Mutating a minibinder against a Pseudomonas toxin

The target is a Pseudomonas toxin, or possibly one domain of it: MDALFIELPAFQKHRDDYLDEDLFLSFQLELLKNPEAGDLIEETGGLRKIRFCDQRRGKGKRSGLRIIYYWWSGFDQFWLFTVYSKSDQDDLTPAQRKLFRQTLDRELNTRTHYET

The starting minibinder is: KKKFYFDFEVYNVDDDIYLVTVRVYDDEGDYYRIRVFSVSNPKSPKEFLERFYRLFVKTSDDEDLKKRFKEFLNKNGENDFKKDKKKLKLRFR

Folding the sequences together gives this model.
Amino acid sequence: MDALFIELPAFQKHRDDYLDEDLFLSFQLELLKNPEAGDLIEETGGLRKIRFCDQRRGKGKRSGLRIIYYWWSGFDQFWLFTVYSKSDQDDLTPAQRKLFRQTLDRELNTRTHYET
Amino acid sequence: KKKFYFDFEVYNVDDDIYLVTVRVYDDEGDYYRIRVFSVSNPKSPKEFLERFYRLFVKTSDDEDLKKRFKEFLNKNGENDFKKDKKKLKLRFR
Repeated sequence: MDALFIELPAFQKHRDDYLDEDLFLSFQLELLKNPEAGDLIEETGGLRKIRFCDQRRGKGKRSGLRIIYYWWSGFDQFWLFTVYSKSDQDDLTPAQRKLFRQTLDRELNTRTHYET
Repeated sequence: KKKFYFDFEVYNVDDDIYLVTVRVYDDEGDYYRIRVFSVSNPKSPKEFLERFYRLFVKTSDDEDLKKRFKEFLNKNGENDFKKDKKKLKLRFR
């Protein structure tokens, strides 16, 4: 099975601050095993938050990561919205949830040829 | 017409799993960064580009992009992977 991970602009911007290639690969392999591992975020239309930790690095701001993603089931696509450290932010704010929902709705509308 | 570039590299990440990283950009910056996991190694740039079209480009509602990518595929699908890294840098219009 082929699976596709799309890095949306916020994820692209922050990825290198938090994820080296090996850690990012490890994260992607974990999602491939269980696409629904992240907790659903209310009011986002289906985004998930997964907690991820770099066991090899141990401590510091990058050891408690949060990744916001969408699993588009039936189309084998993960849309990676953003990544941040729990030391910088706890949960998404109501404004962020609304913005991400609008972003998700826009992206899905541009691809309406594929019904879920 | 604006030039677009595709950089992609193929890595074996497990016995039967391959990662293909794709960066799509123009002279002004990046449009997409995409990672494709496949259960089979793409045997040629054409094979990978056909998969990428199906998985990503075809799902877009941008008909001009789809047309330009098909033209790009036809012009550049005959190229072989670079010897050392299975890397291909292609330009299309």

All structures and outcomes here are computed predictions, with no binding measurements behind them.

The first candidate changes the binder by R35A+F37L+L55T+F56H, and the predicted effect is negative. In the starting design, R35 and F37 lie on the third strand, which pairs with the target's backbone at F5 and A3. R35 also forms a salt bridge with target E21, and F37 rests against target F5, L25, Q28, L29 and L32. From the binder's first helix, L55 and F56 cover target L4. The candidate has no reliable pose, plausibly because so much hydrophobic contact is trimmed at once.

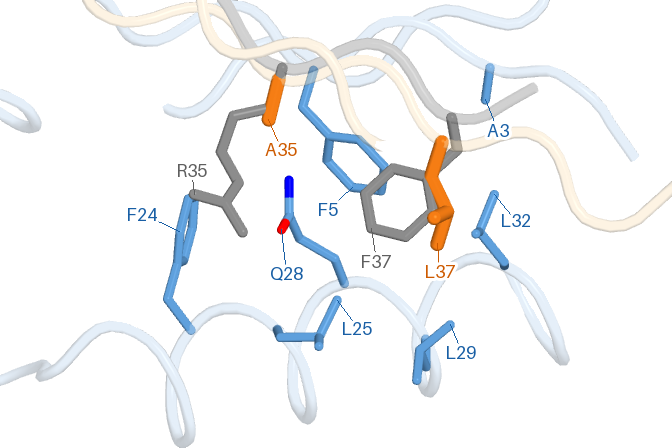
Binder mutations F37L and R35A near target F5, F24, L25, Q28 and L29, with old side chains gray, new ones orange and target residues blue. These views use one predicted model apiece and draw its polar contacts as dashes; some don't hold up in repeat predictions, and the text doesn't count them.

Next comes V39F+D61K+K87R+L90E, with a positive predicted effect. In the loop after the third strand, V39 touches target M1, whereas the larger F39 reaches the hydrophobic L29 and L32. Loop residue D61 only grazes target T110, but K61 hydrogen-bonds to the backbone of target N109 and T110 and lies along R111 and T112. Binder T59 gains a backbone bond to target T112, while binder R54 loses its salt bridge to target D2. Positions 87 and 90 make no lasting contact, so the loop mutations are the likelier contributors. This becomes the incumbent, the best design so far and the base for further mutations.

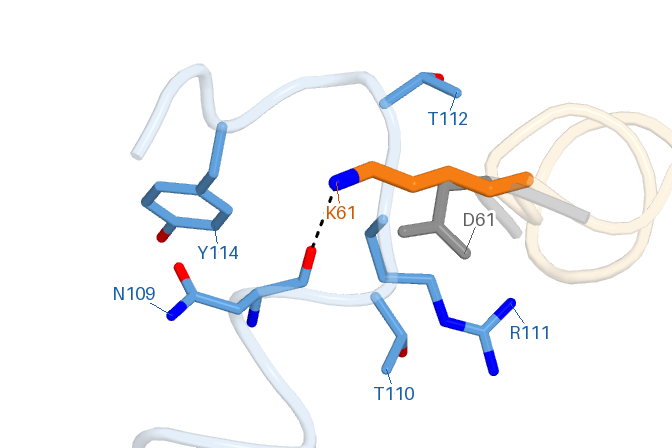
D61K beside target N109, T110, R111 and T112.

R35L+K58R+S60G has a strongly negative predicted effect. Binder K58 and S60 only brush the target near T112, while R35 has its salt bridge and packs against target F24 and Q28. Leucine cannot pair with a charge, and glycine may loosen the loop leading to K61, but no dependable pose emerges to test either idea.

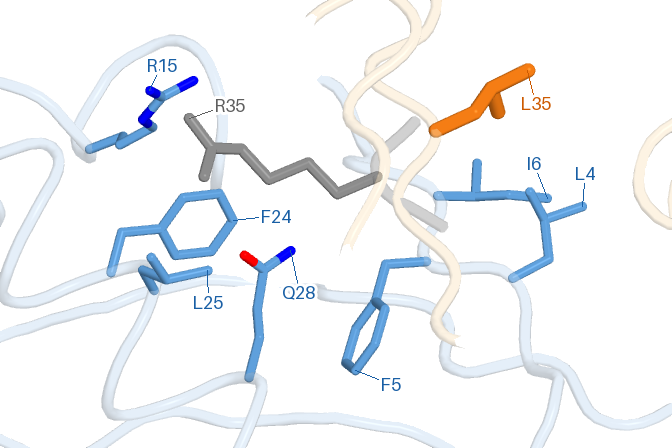
R35L among target F5, R15, F24, L25 and Q28.

For F37Y alone, the predicted effect is negative. The binder's phenylalanine sits against target L25, L29 and L32. The tyrosine variant cannot be placed with confidence, and a reasonable inference is that this greasy patch has little to offer a hydroxyl.

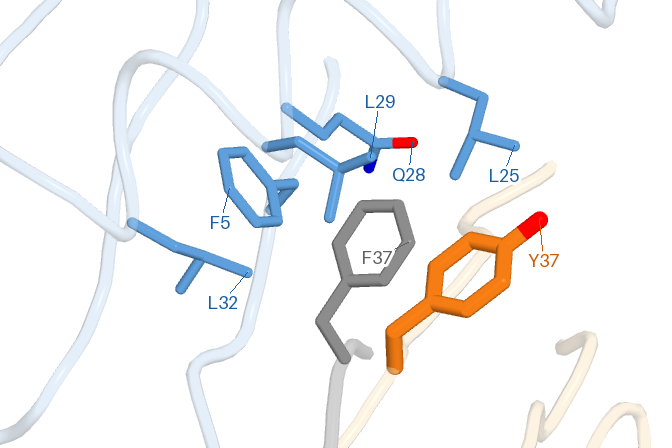
F37Y laid onto the incumbent's pose, near target F5, L25, Q28, L29 and L32.

The predicted effect of L19A+T59S+K61L is strongly negative, and the pose becomes uncertain. Binder L19, on the second strand, hardly reaches target Q28, but T59 and K61 hold the target's stretch from N109 to T112. Serine removes a methyl group that may help packing there, and leucine has no side-chain hydrogen-bond donor.

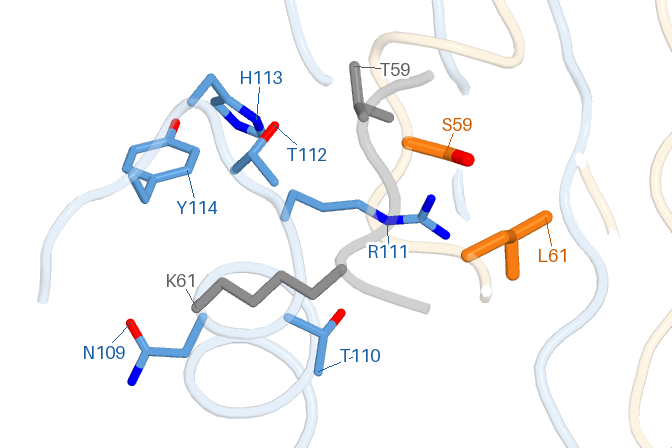
K61L and T59S laid onto the incumbent's pose, along target N109 to Y114.

Y32F+R35K+R51D also comes out strongly negative in the prediction, without a trustworthy pose. Binder Y32 is marginal to the interface, and lysine keeps the charge at 35, though with different hydrogen-bonding geometry. The clearest suspect is on the first helix, where R51 forms a salt bridge with target D2 and aspartate would put two negative charges together.

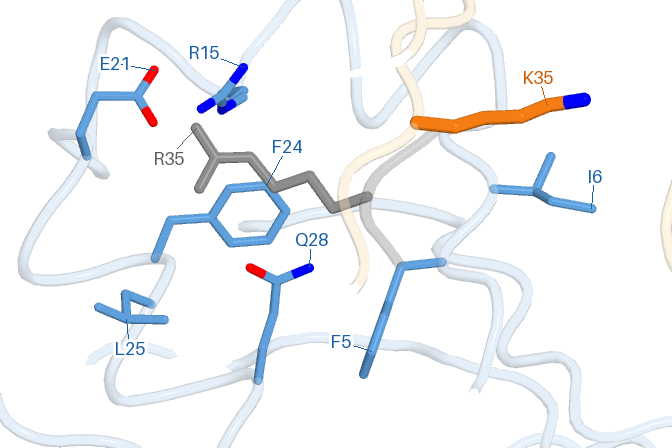
R35K laid onto the incumbent's pose, near target R15, E21, F24 and Q28.

With the single mutation F52W, the predicted effect is negative. F52, on the binder's first helix, packs against target L4. Tryptophan may be too bulky for that space, although the modelled complex is too uncertain to show a clash.

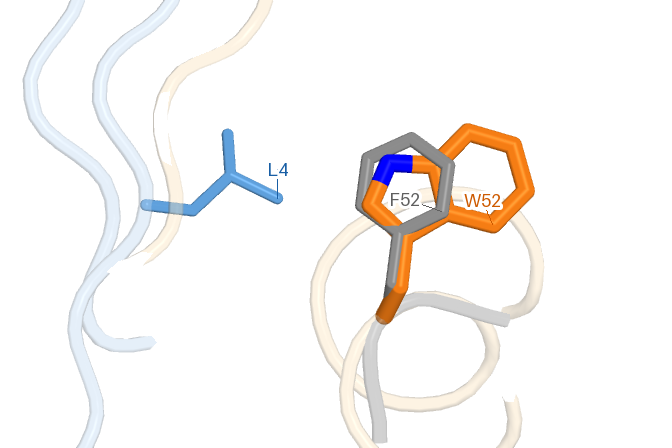
F52W next to target L4.

R33Y+R35W+F52Y+R91N gives a large negative predicted effect and no settled pose. Binder R33 and R35 pair with the target's backbone at E7 and F5. Replacing them removes positive charge near target R15, but also gives up R35's salt bridge and puts big rings on the pairing strand. F52Y adds a hydroxyl near target L4, while R91 has no steady contact to lose.

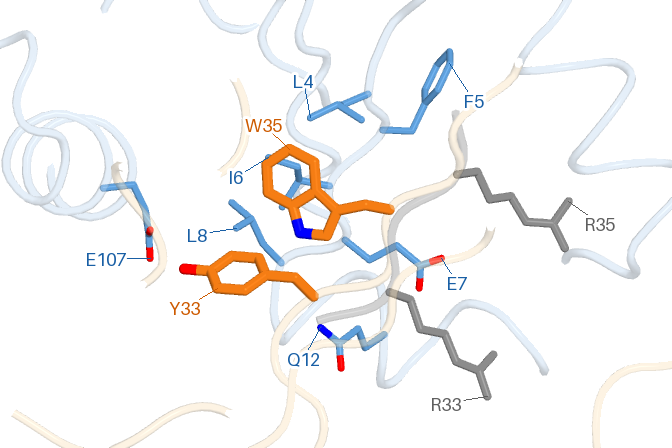
R35W and R33Y laid onto the incumbent's pose, near target F5, I6, E7 and Q12.

The next candidate is S38A, and its predicted effect is negative. S38, at the end of the binder's third strand, hydrogen-bonds to target D2. Alanine cannot make that bond and offers little packing surface in exchange, which may be why no convincing pose is found.

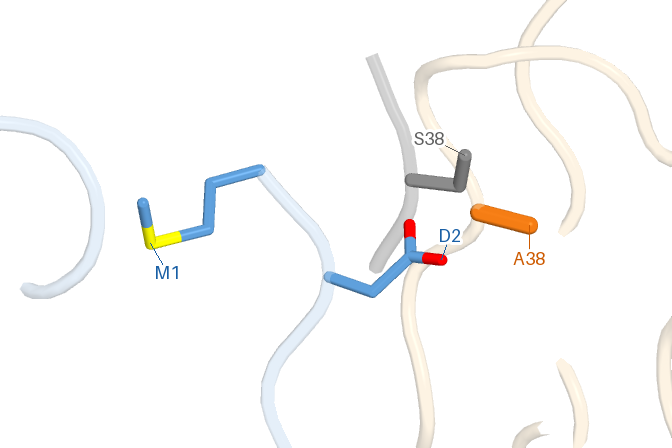
S38A beside target M1 and D2.

For Y32F+V36I+S60D, the prediction is a negative effect. Binder V36 packs on target L4, while Y32 and S60 barely meet the target. Two mutations are conservative and the third adds charge to a loop. The pose is unreliable, and the contacts do not explain the result.

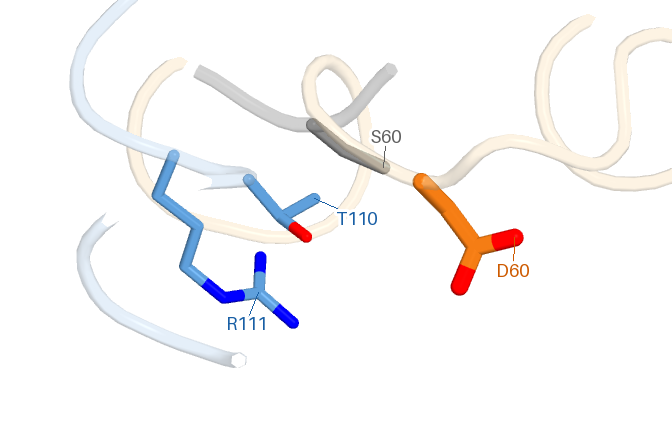
S60D near target T110 and R111.

V36E+R51Y+F56D has a predicted effect that is strongly negative. Binder V36 and F56 both touch target L4, and F56 also meets I6 and R111. The mutations bring two acids to a largely hydrophobic surface and remove R51's salt bridge to target D2. Either could account for the lack of a credible pose.

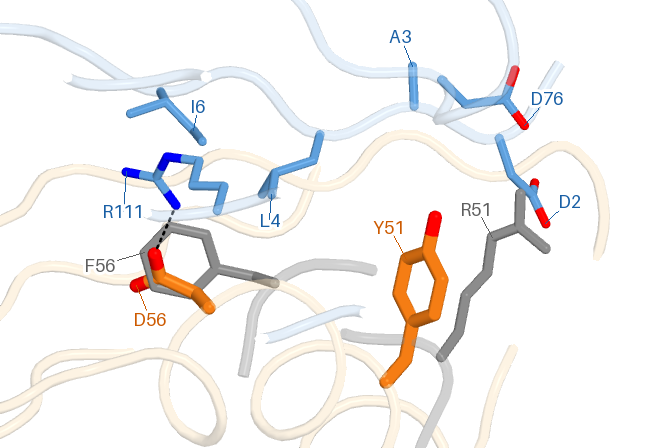
F56D and R51Y near target D2, L4, I6 and R111.

R35N+V36F+S38V rewrites part of the binder's third strand, and the predicted effect is strongly positive. N35 keeps the backbone pairing with target F5. It gives up the salt bridge to target E21, but hydrogen-bonds to E7 and no longer holds a positive charge near R15. F36 presents a larger hydrophobic face to target L4. V38 packs against target D2, so serine's hydrogen bond is dispensable in this setting, and valine is also well suited to strands. Nearby, binder F39 gains contact with target M1 and a backbone bond to D2. The credit cannot be divided among the three, and all carry forward in the new incumbent.

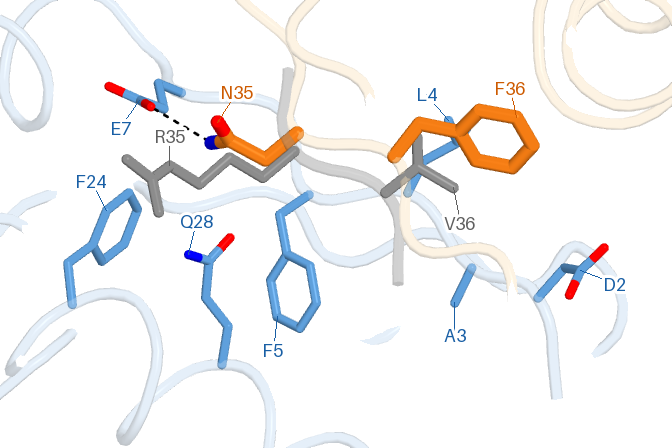
R35N and V36F near target L4, F5, E7, F24 and Q28.

On its own, F92N has a positive predicted effect. F92, on the binder's third helix, has no steady target contact, whereas N92 settles against target D20 and E21. A small polar residue probably suits this acidic spot better than a ring does. Binder R91 now forms a salt bridge with target E21, and binder R33 is no longer close to target R15. This candidate takes over as the incumbent.

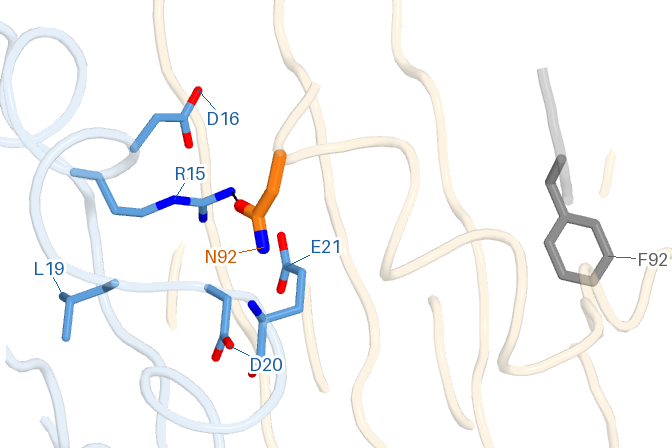
F92N near target R15, D20 and E21, with the old binder laid onto the new pose.

With I34F+N35R+F39L, the predicted effect is strongly negative. Binder F34 keeps the contact with target L4 and adds I6. Arginine at 35 recovers the salt bridge to target E21, but loses the bond to E7 and again sits near R15, as does binder R33. L39 lacks phenylalanine's contacts with target M1, L29 and L32, and the binder's first helix loses some of its contacts too. The lost packing and renewed repulsion seem to outweigh the gains.

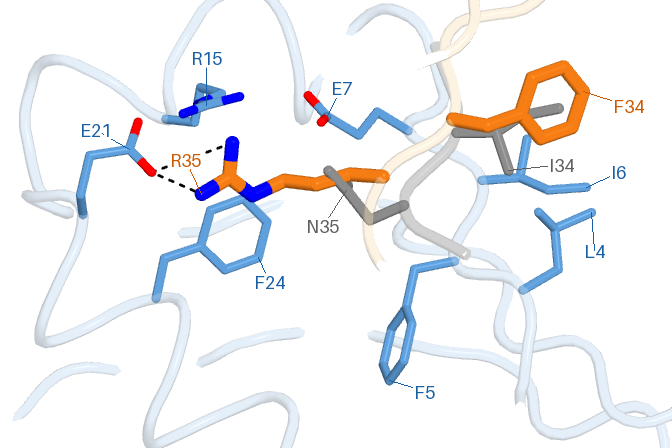
N35R and I34F near target L4, I6, E7, R15 and E21.

A large negative effect is predicted for N35Q+F56H+K89L. The longer glutamine hydrogen-bonds to target Q28 instead of E7. H56 still touches target L4 but loses phenylalanine's contacts with I6 and R111, while position 89 goes from slight contact to nothing steady. The binder shifts, and its R33 loses the backbone pairing with target E7, suggesting that similar side chains are not interchangeable here.

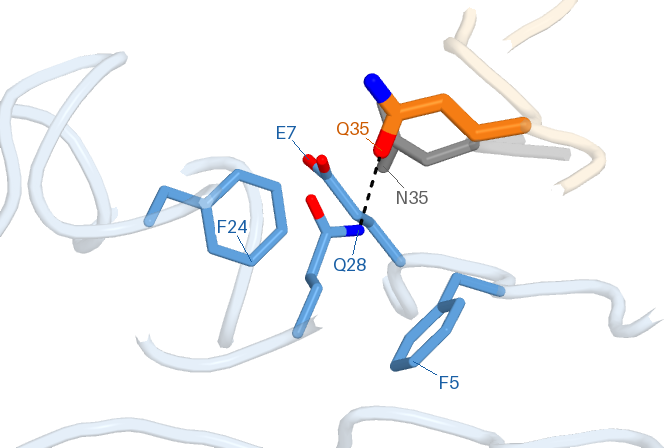
N35Q among target F5, E7, F24 and Q28.

For F36A+K61R+N92I, the predicted effect is strongly negative. A36 makes a backbone bond to target F5 but no longer packs on L4. R61 keeps the bonds to target N109 and T110, yet trades packing on N109, R111 and T112 for H113. I92 loses touch with target D20 and E21. The pose moves, plausibly because several supports weaken together.

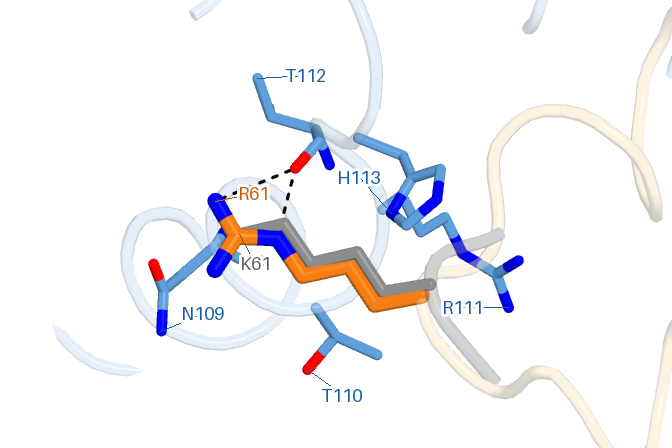
K61R along target N109 to H113.

The incumbent therefore stands as the best design. It carries R35N+V36F+S38V+V39F+D61K+K87R+L90E+F92N, has a confidently modelled interface, and is predicted to be far better than the start: KKKFYFDFEVYNVDDDIYLVTVRVYDDEGDYYRINFFVFSNPKSPKEFLERFYRLFVKTSKDEDLKKRFKEFLNKNGENDFKKDKKRLKERNR

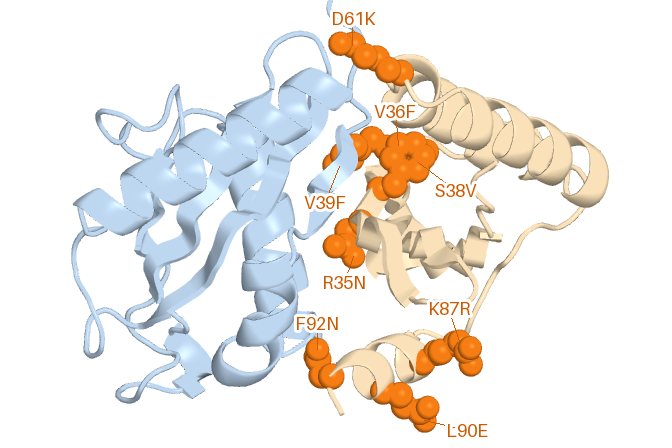
The whole final complex, with the target pale blue, the binder pale orange and the side chains that differ from the start as orange spheres.

For this target, the predictions favor a binder strand whose positions 33, 35 and 37 pair with the target's backbone at E7, F5 and A3. They favor hydrophobic cover for target L4 from binder I34, F36, L55 and F56, and phenylalanines at 37 and 39 against the patch around target L29 and L32. The best design puts a short, neutral asparagine at 35 to bond with target E7, and valine at 38 and arginine at 51 beside target D2. Its T59 and K61 hold target N109 to T112, while R91 and N92 meet the acidic surface at target E21.

The single mutations argue against tyrosine at 37, tryptophan at 52, alanine at 38 and phenylalanine at 92. Less directly, the combined mutations suggest avoiding acids near target L4 or D2, smaller side chains at 39 or 56, and a positive charge at 35 near target R15.